# Nanobody mutations against a Xanthomonas oryzae DUF4123 domain-containing protein

Target, the DUF4123 domain-containing protein: MDMAIADTAPQAMEHGQIQRTCAWIFSNAPVGELARHLATTAIARHLPSHKARWLRYYDPLVADLFWQACAPEQLAYFLRDIACLAYIDRWQTLQVVRPPDSCVPAAALPATAWERLDGIGALNQAWARARCAGMDIAPAQFSAAAAAVQHGCRQGVRPGPGLDLFAWQAVHLGPGFYRHRQVQALLEQVSAGEDYTELANQVDDAHWQGIAMETGKFLAPSTQERMTP

Starting nanobody, numbered sequentially along the chain: QVQLQESGGGLVQPGGSLRLSCAASGSISSASIMGWYRQAPGKQREQVATILGNGSANYADSVKGRFTISRDNAKNTVYLQMNSLKPEDTAVYYCNAVYFTFRLRLTDSWGQGTQVTVSS

All structures here were modelled, and each reported effect rests on a computed assessment of the interface, with nothing measured.

## L104->R

The binder's L104, in CDR3, lay against target R129, D164, L165 and W168. With arginine there, predicted binding was greatly reduced, and the nanobody could not be placed reliably. Leucine probably suited the nonpolar surfaces of L165 and W168, whereas arginine brought a long, charged side chain toward R129.

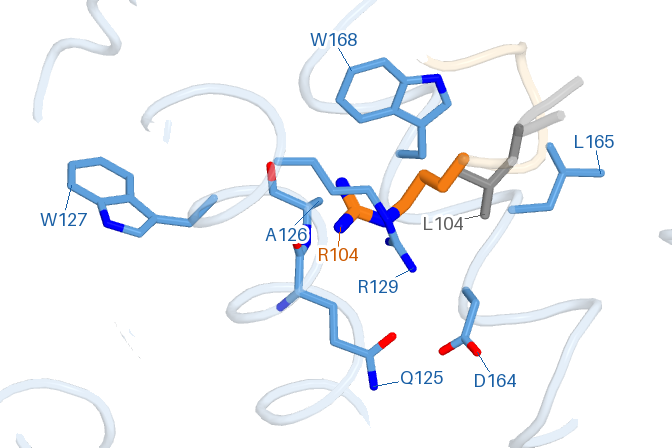
L104->R overlaid on the earlier pose near target R129, D164, L165 and W168, with the old side chain gray, the new one orange and target residues blue. Only one of the repeated predictions is pictured each time, with dashes for its possible hydrogen bonds; the discussion ignores those that don't recur across predictions.

## L52->K and L104->E

This design changed CDR2's L52, which rested on target A133 and G134, along with L104 beside L165 and W168. The modelled interaction got weaker, leaving no dependable pose. Although glutamate might have paired with target R129, both mutations put charge in place of hydrophobic contact, and either could have been responsible.

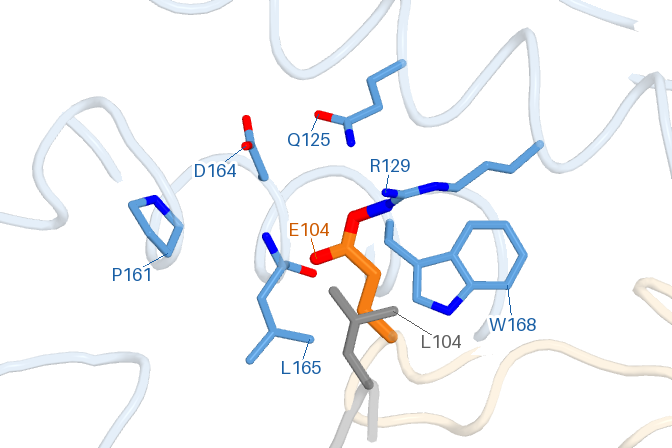
L104->E with target R129, D164, L165 and W168.

## N54->H and F100->Q

The binder's N54 touched target G134, and F100 lay against R129 and W168. Predicted binding was essentially unchanged, so the pair was not kept. Q100 retained both neighbors, while H54 only grazed the target. Binder S30 and G53 gained hydrogen bonds to the target backbone, perhaps offsetting the contacts lost by I33 and L52.

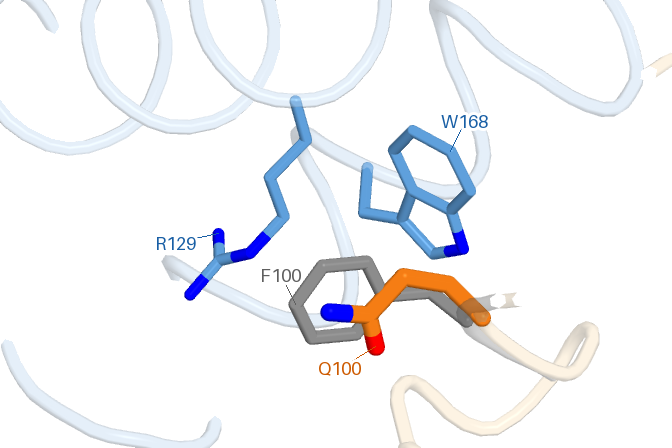
F100->Q beside target R129 and W168.

## N54->R and R105->S

N54 sat against target G134, while the binder's R105 just brushed N201. These mutations were predicted to weaken binding. S105 made no lasting contact, R54 came close to target R131, and binder I33 and L52 lost hold of A133. Repulsion between the arginines may have displaced CDR2, though R105->S could also have contributed.

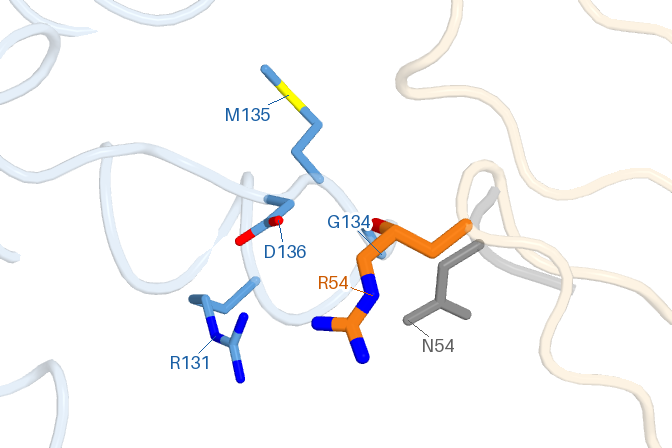
N54->R near target R131, G134, M135 and D136.

## L52->G and T101->R

L52 covered target A133 and G134; T101, in CDR3, touched D205 and hydrogen-bonded to W168 through its backbone. The modelled interaction became far weaker, and its geometry was uncertain. Glycine removed a hydrophobic side chain, and arginine may have been hard to accommodate despite the acidic D205 nearby.

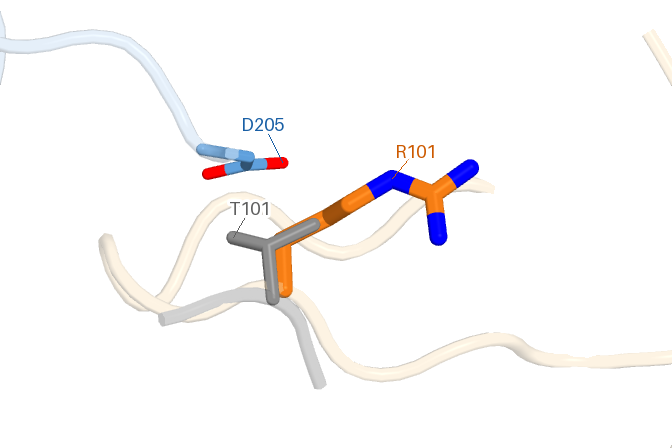
T101->R next to target D205.

## L52->F and L104->P

The binder leucines contacting target A133 and G134 (L52) and the patch around W168 (L104) were replaced together. Predicted binding fell sharply, with no trustworthy placement. Both replacements were nonpolar, suggesting that shape mattered too: phenylalanine is bulkier, and proline restricts the backbone and removes its amide hydrogen.

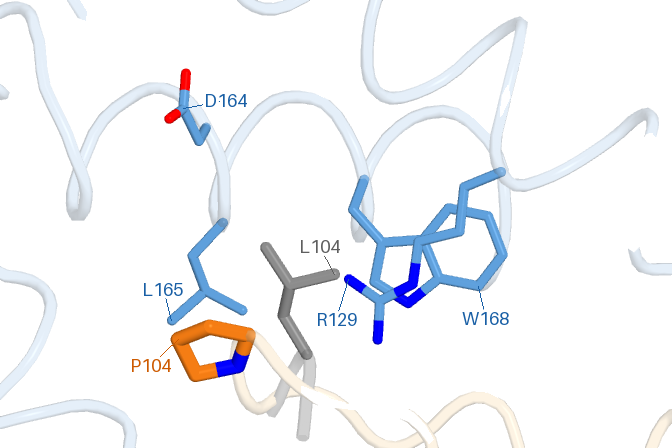
L104->P among target R129, D164, L165 and W168.

## S29->G

In CDR1, S29 formed a hydrogen bond with target H172. Glycine left predicted binding about the same and was not adopted. G29 only skimmed H172, while binder N54 gained a hydrogen bond to the backbone of G134. The serine's bond appeared dispensable, or its loss was compensated.

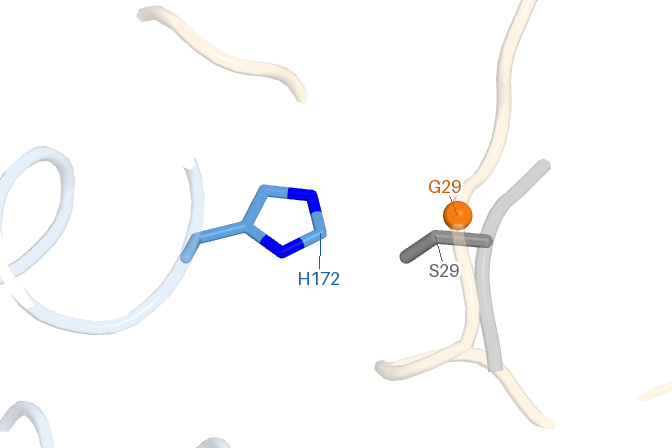
S29->G beside target H172.

## S30->R and T101->I

The binder's S30 lightly touched target A133 and M135, and T101 sat between W168 and D205. This pair was predicted to weaken binding greatly and gave no credible pose. Arginine may have crowded CDR1, or isoleucine may have fitted poorly beside the charged D205; the effects could not be separated.

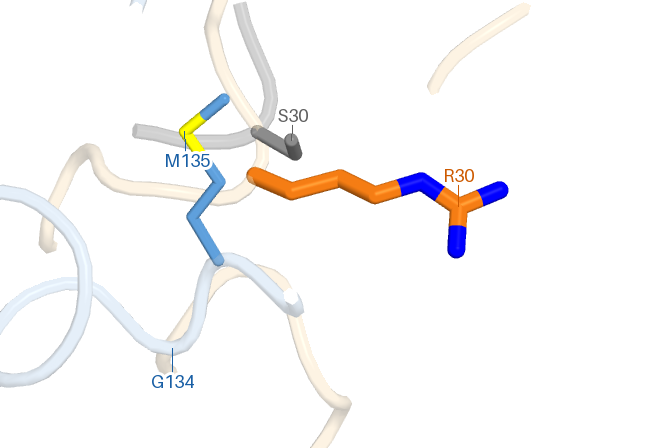
S30->R overlaid on the earlier pose near target G134 and M135.

## N58->D and F100->Y

N58, in CDR2, had no persistent target contact, whereas F100 leaned on target R129 and W168. Predicted binding improved, and this design became the running best. Y100 kept the same neighbors and D58 stayed off the interface, so the contacts did not explain the gain. Tyrosine's hydroxyl or the added negative charge might have helped.

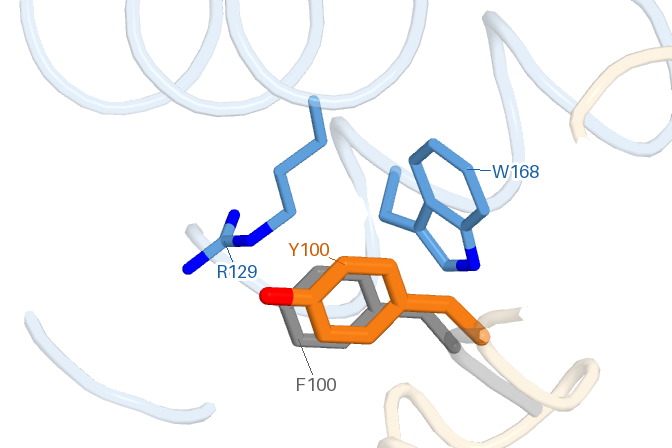
F100->Y against target R129 and W168.

## F102->Y

The binder's F102 nestled among target H172, L173, W208, Q209 and A212, with a backbone hydrogen bond to Q169. The modelled interaction was about as strong with tyrosine, and F102 stayed. Y102 preserved those contacts and added a hydrogen bond to Q209, which may only have repaid the cost of taking the hydroxyl out of water.

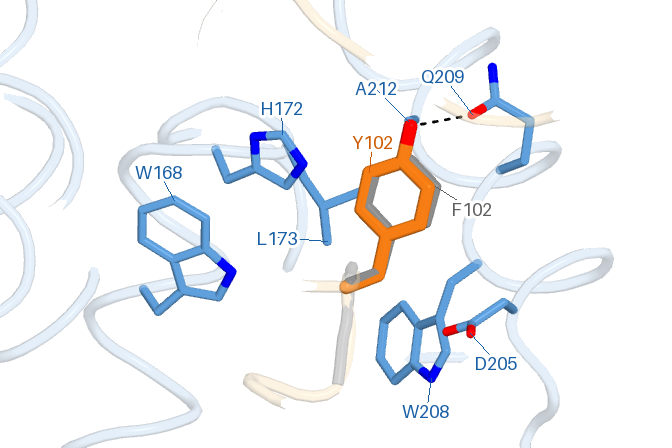
F102->Y surrounded by target H172, L173, W208, Q209 and A212.

## G53->K

The binder's G53 made a backbone-to-backbone hydrogen bond with target A133. Lysine had little effect on predicted binding and was not retained. The bond survived, suggesting room for a side chain here. Elsewhere, binder A31 gained contact with W168 and S27 lost a hydrogen bond to Q209.

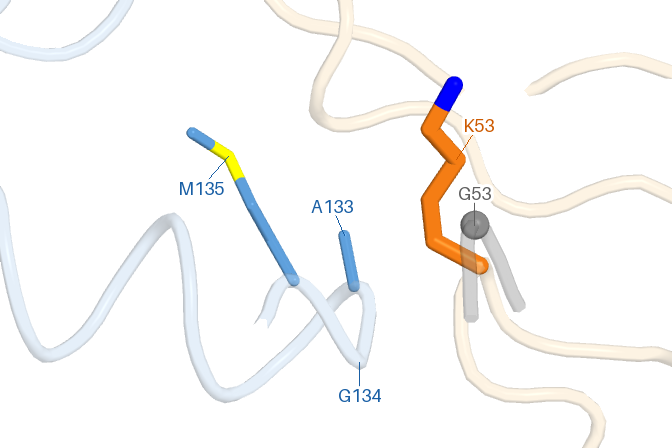
G53->K alongside target A133, G134 and M135.

## R103->A

R103, in CDR3, formed a salt bridge with target D205, hydrogen-bonded to the backbone of N201, and lay along N201, D204 and W208. Alanine was predicted to weaken binding severely. A103 hardly reached the target, and binder S27 and S29 lost their contacts with Q209 and H172. Arginine's reach and charge probably anchored the loop on this acidic patch.

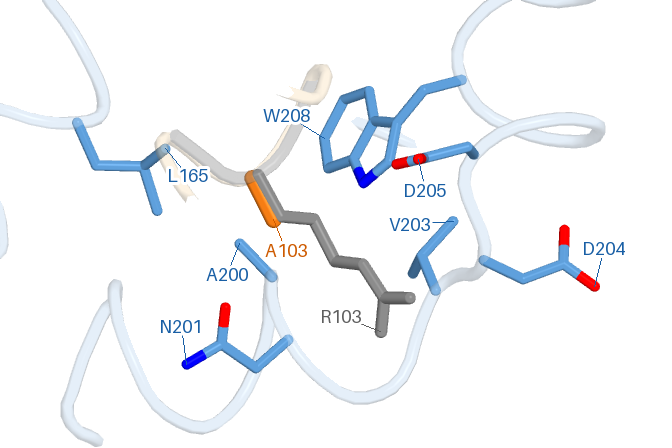
R103->A facing target N201, D204, D205 and W208.

## G53->Y

Binder G53, bonded through its backbone to target A133, was changed to tyrosine. The modelled interaction got stronger, making this the running best. Y53 kept that bond without any clear new contact. Reduced flexibility alone seemed an incomplete explanation, since lysine had not helped; the ring may have favored a suitable loop shape.

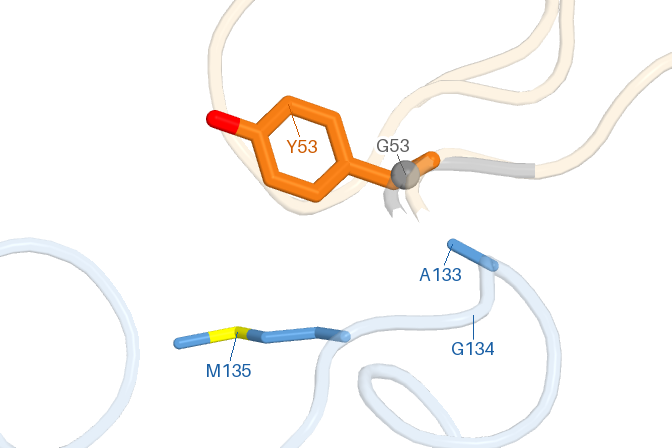
G53->Y alongside target A133, G134 and M135.

## A31->G and Y99->F

The binder's A31 touched target W168, while Y99 made no stable target contact. Together the mutations were predicted to strengthen binding, and both entered the running best. G31 only brushed A133, M135 and H172, and F99 remained out of contact. However, binder S29 settled against H172, S30 gained a backbone hydrogen bond to it, and F102 touched A212. Glycine may have let CDR1 sit closer, though neither mutation was tested alone.

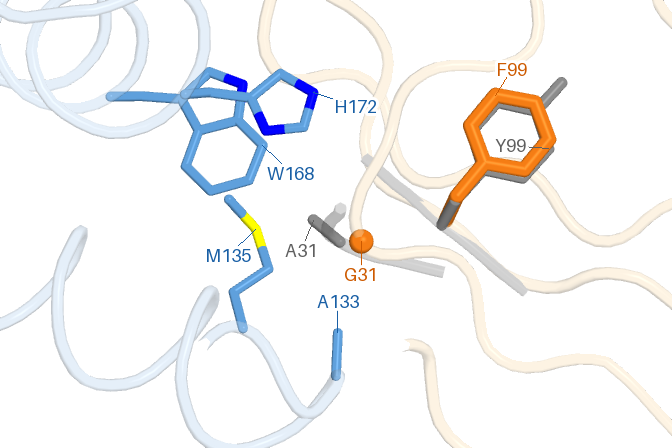
A31->G and Y99->F, with target A133, M135, W168 and H172.

## T101->H and R103->N

Both binder residues met target D205, T101 by simple contact and R103 through its salt bridge. Predicted binding was reduced, and the running best stood. H101 kept the backbone bond to W168 and hydrogen-bonded to D205, and binder N54 gained a bond to D136, but N103 scarcely touched the target. As with R103->A, losing the arginine was the likely cost.

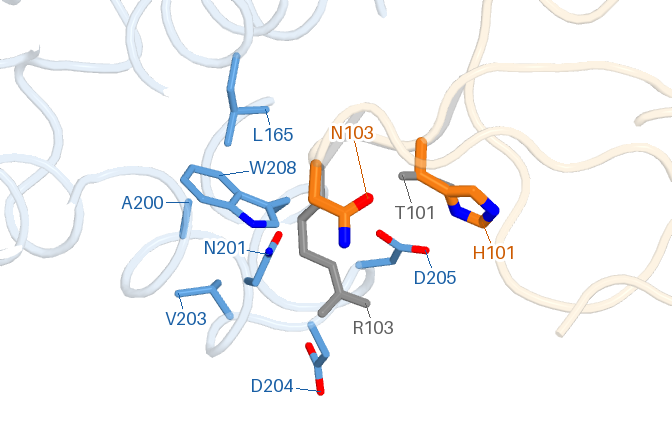
T101->H and R103->N near target N201, D204, D205 and W208.

## I28->H and Y53->G

The binder's I28 grazed target Q209, and Y53 held the backbone bond to A133. The modelled interaction weakened, so neither mutation was kept. H28 contacted H172 and A212 and bonded to the H172 backbone, but binder S27 and S29 lost hydrogen bonds, and G53 paired with target C132 instead. Undoing the favorable tyrosine plausibly contributed, as may the rearranged CDR1.

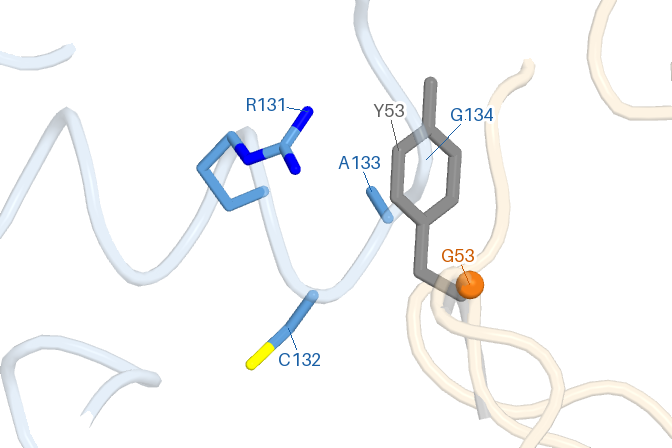
Y53->G near target C132, A133 and G134, with the earlier binder overlaid on the new pose.

## G31->N and Y100->R

Binder G31 lay lightly against target A133, M135 and H172, and Y100 rested on R129 and W168. This design was predicted to weaken binding and was set aside. N31 contacted M135 and W168 and hydrogen-bonded to H172, while binder S27 and S29 lost hydrogen bonds. R100 kept its neighbors but put positive charge beside R129. Repulsion, crowding of CDR1 or both could explain the decline.

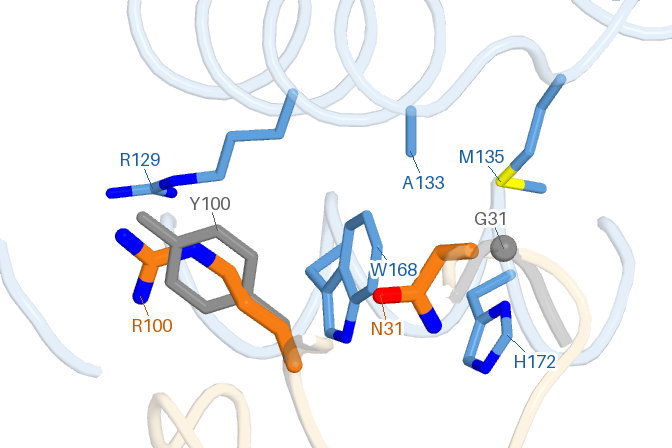
G31->N and Y100->R with target R129, M135, W168 and H172.

## The final design

The best design overall carried A31->G, G53->Y, N58->D, Y99->F and F100->Y. Its predicted binding was greatly improved over the start, with moderate confidence in the modelled interface.

Final sequence: QVQLQESGGGLVQPGGSLRLSCAASGSISSGSIMGWYRQAPGKQREQVATILYNGSADYADSVKGRFTISRDNAKNTVYLQMNSLKPEDTAVYYCNAVFYTFRLRLTDSWGQGTQVTVSS

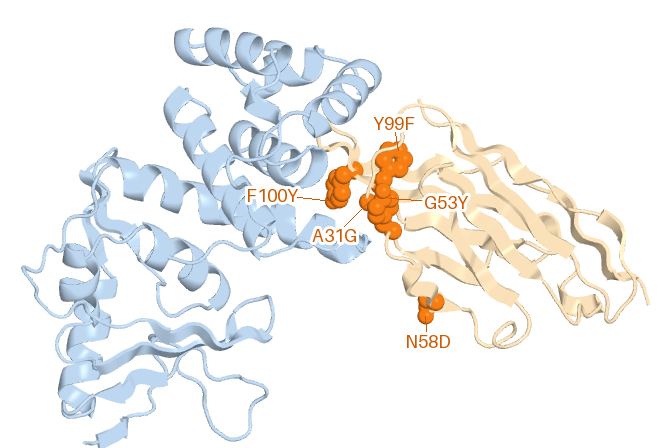
The final complex, with the target pale blue, the binder pale orange and side chains that differ from the start as orange spheres.

## What the predictions favor

CDR3 carried the core of the modelled interface. The clearest preferences were for arginine at binder position 103, reaching target D205, and leucine at 104, against L165 and W168. Position 102 accepted either phenylalanine or tyrosine near L173 and W208. Tyrosine at 100 and threonine at 101 were supported only by paired mutations, and glutamine at 100 appeared tolerable.

In CDR2, the predictions favored tyrosine at 53 and, less certainly, leucine at 52, beside target A133 and G134. In CDR1, small residues at 29 to 31 suited the approach to H172.

The predictions argue against shortening binder R103, putting charge or proline at 104, and probably adding arginine near target R129 or R131. Extra hydrogen bonds did not reliably improve predicted binding, especially when existing contacts were lost.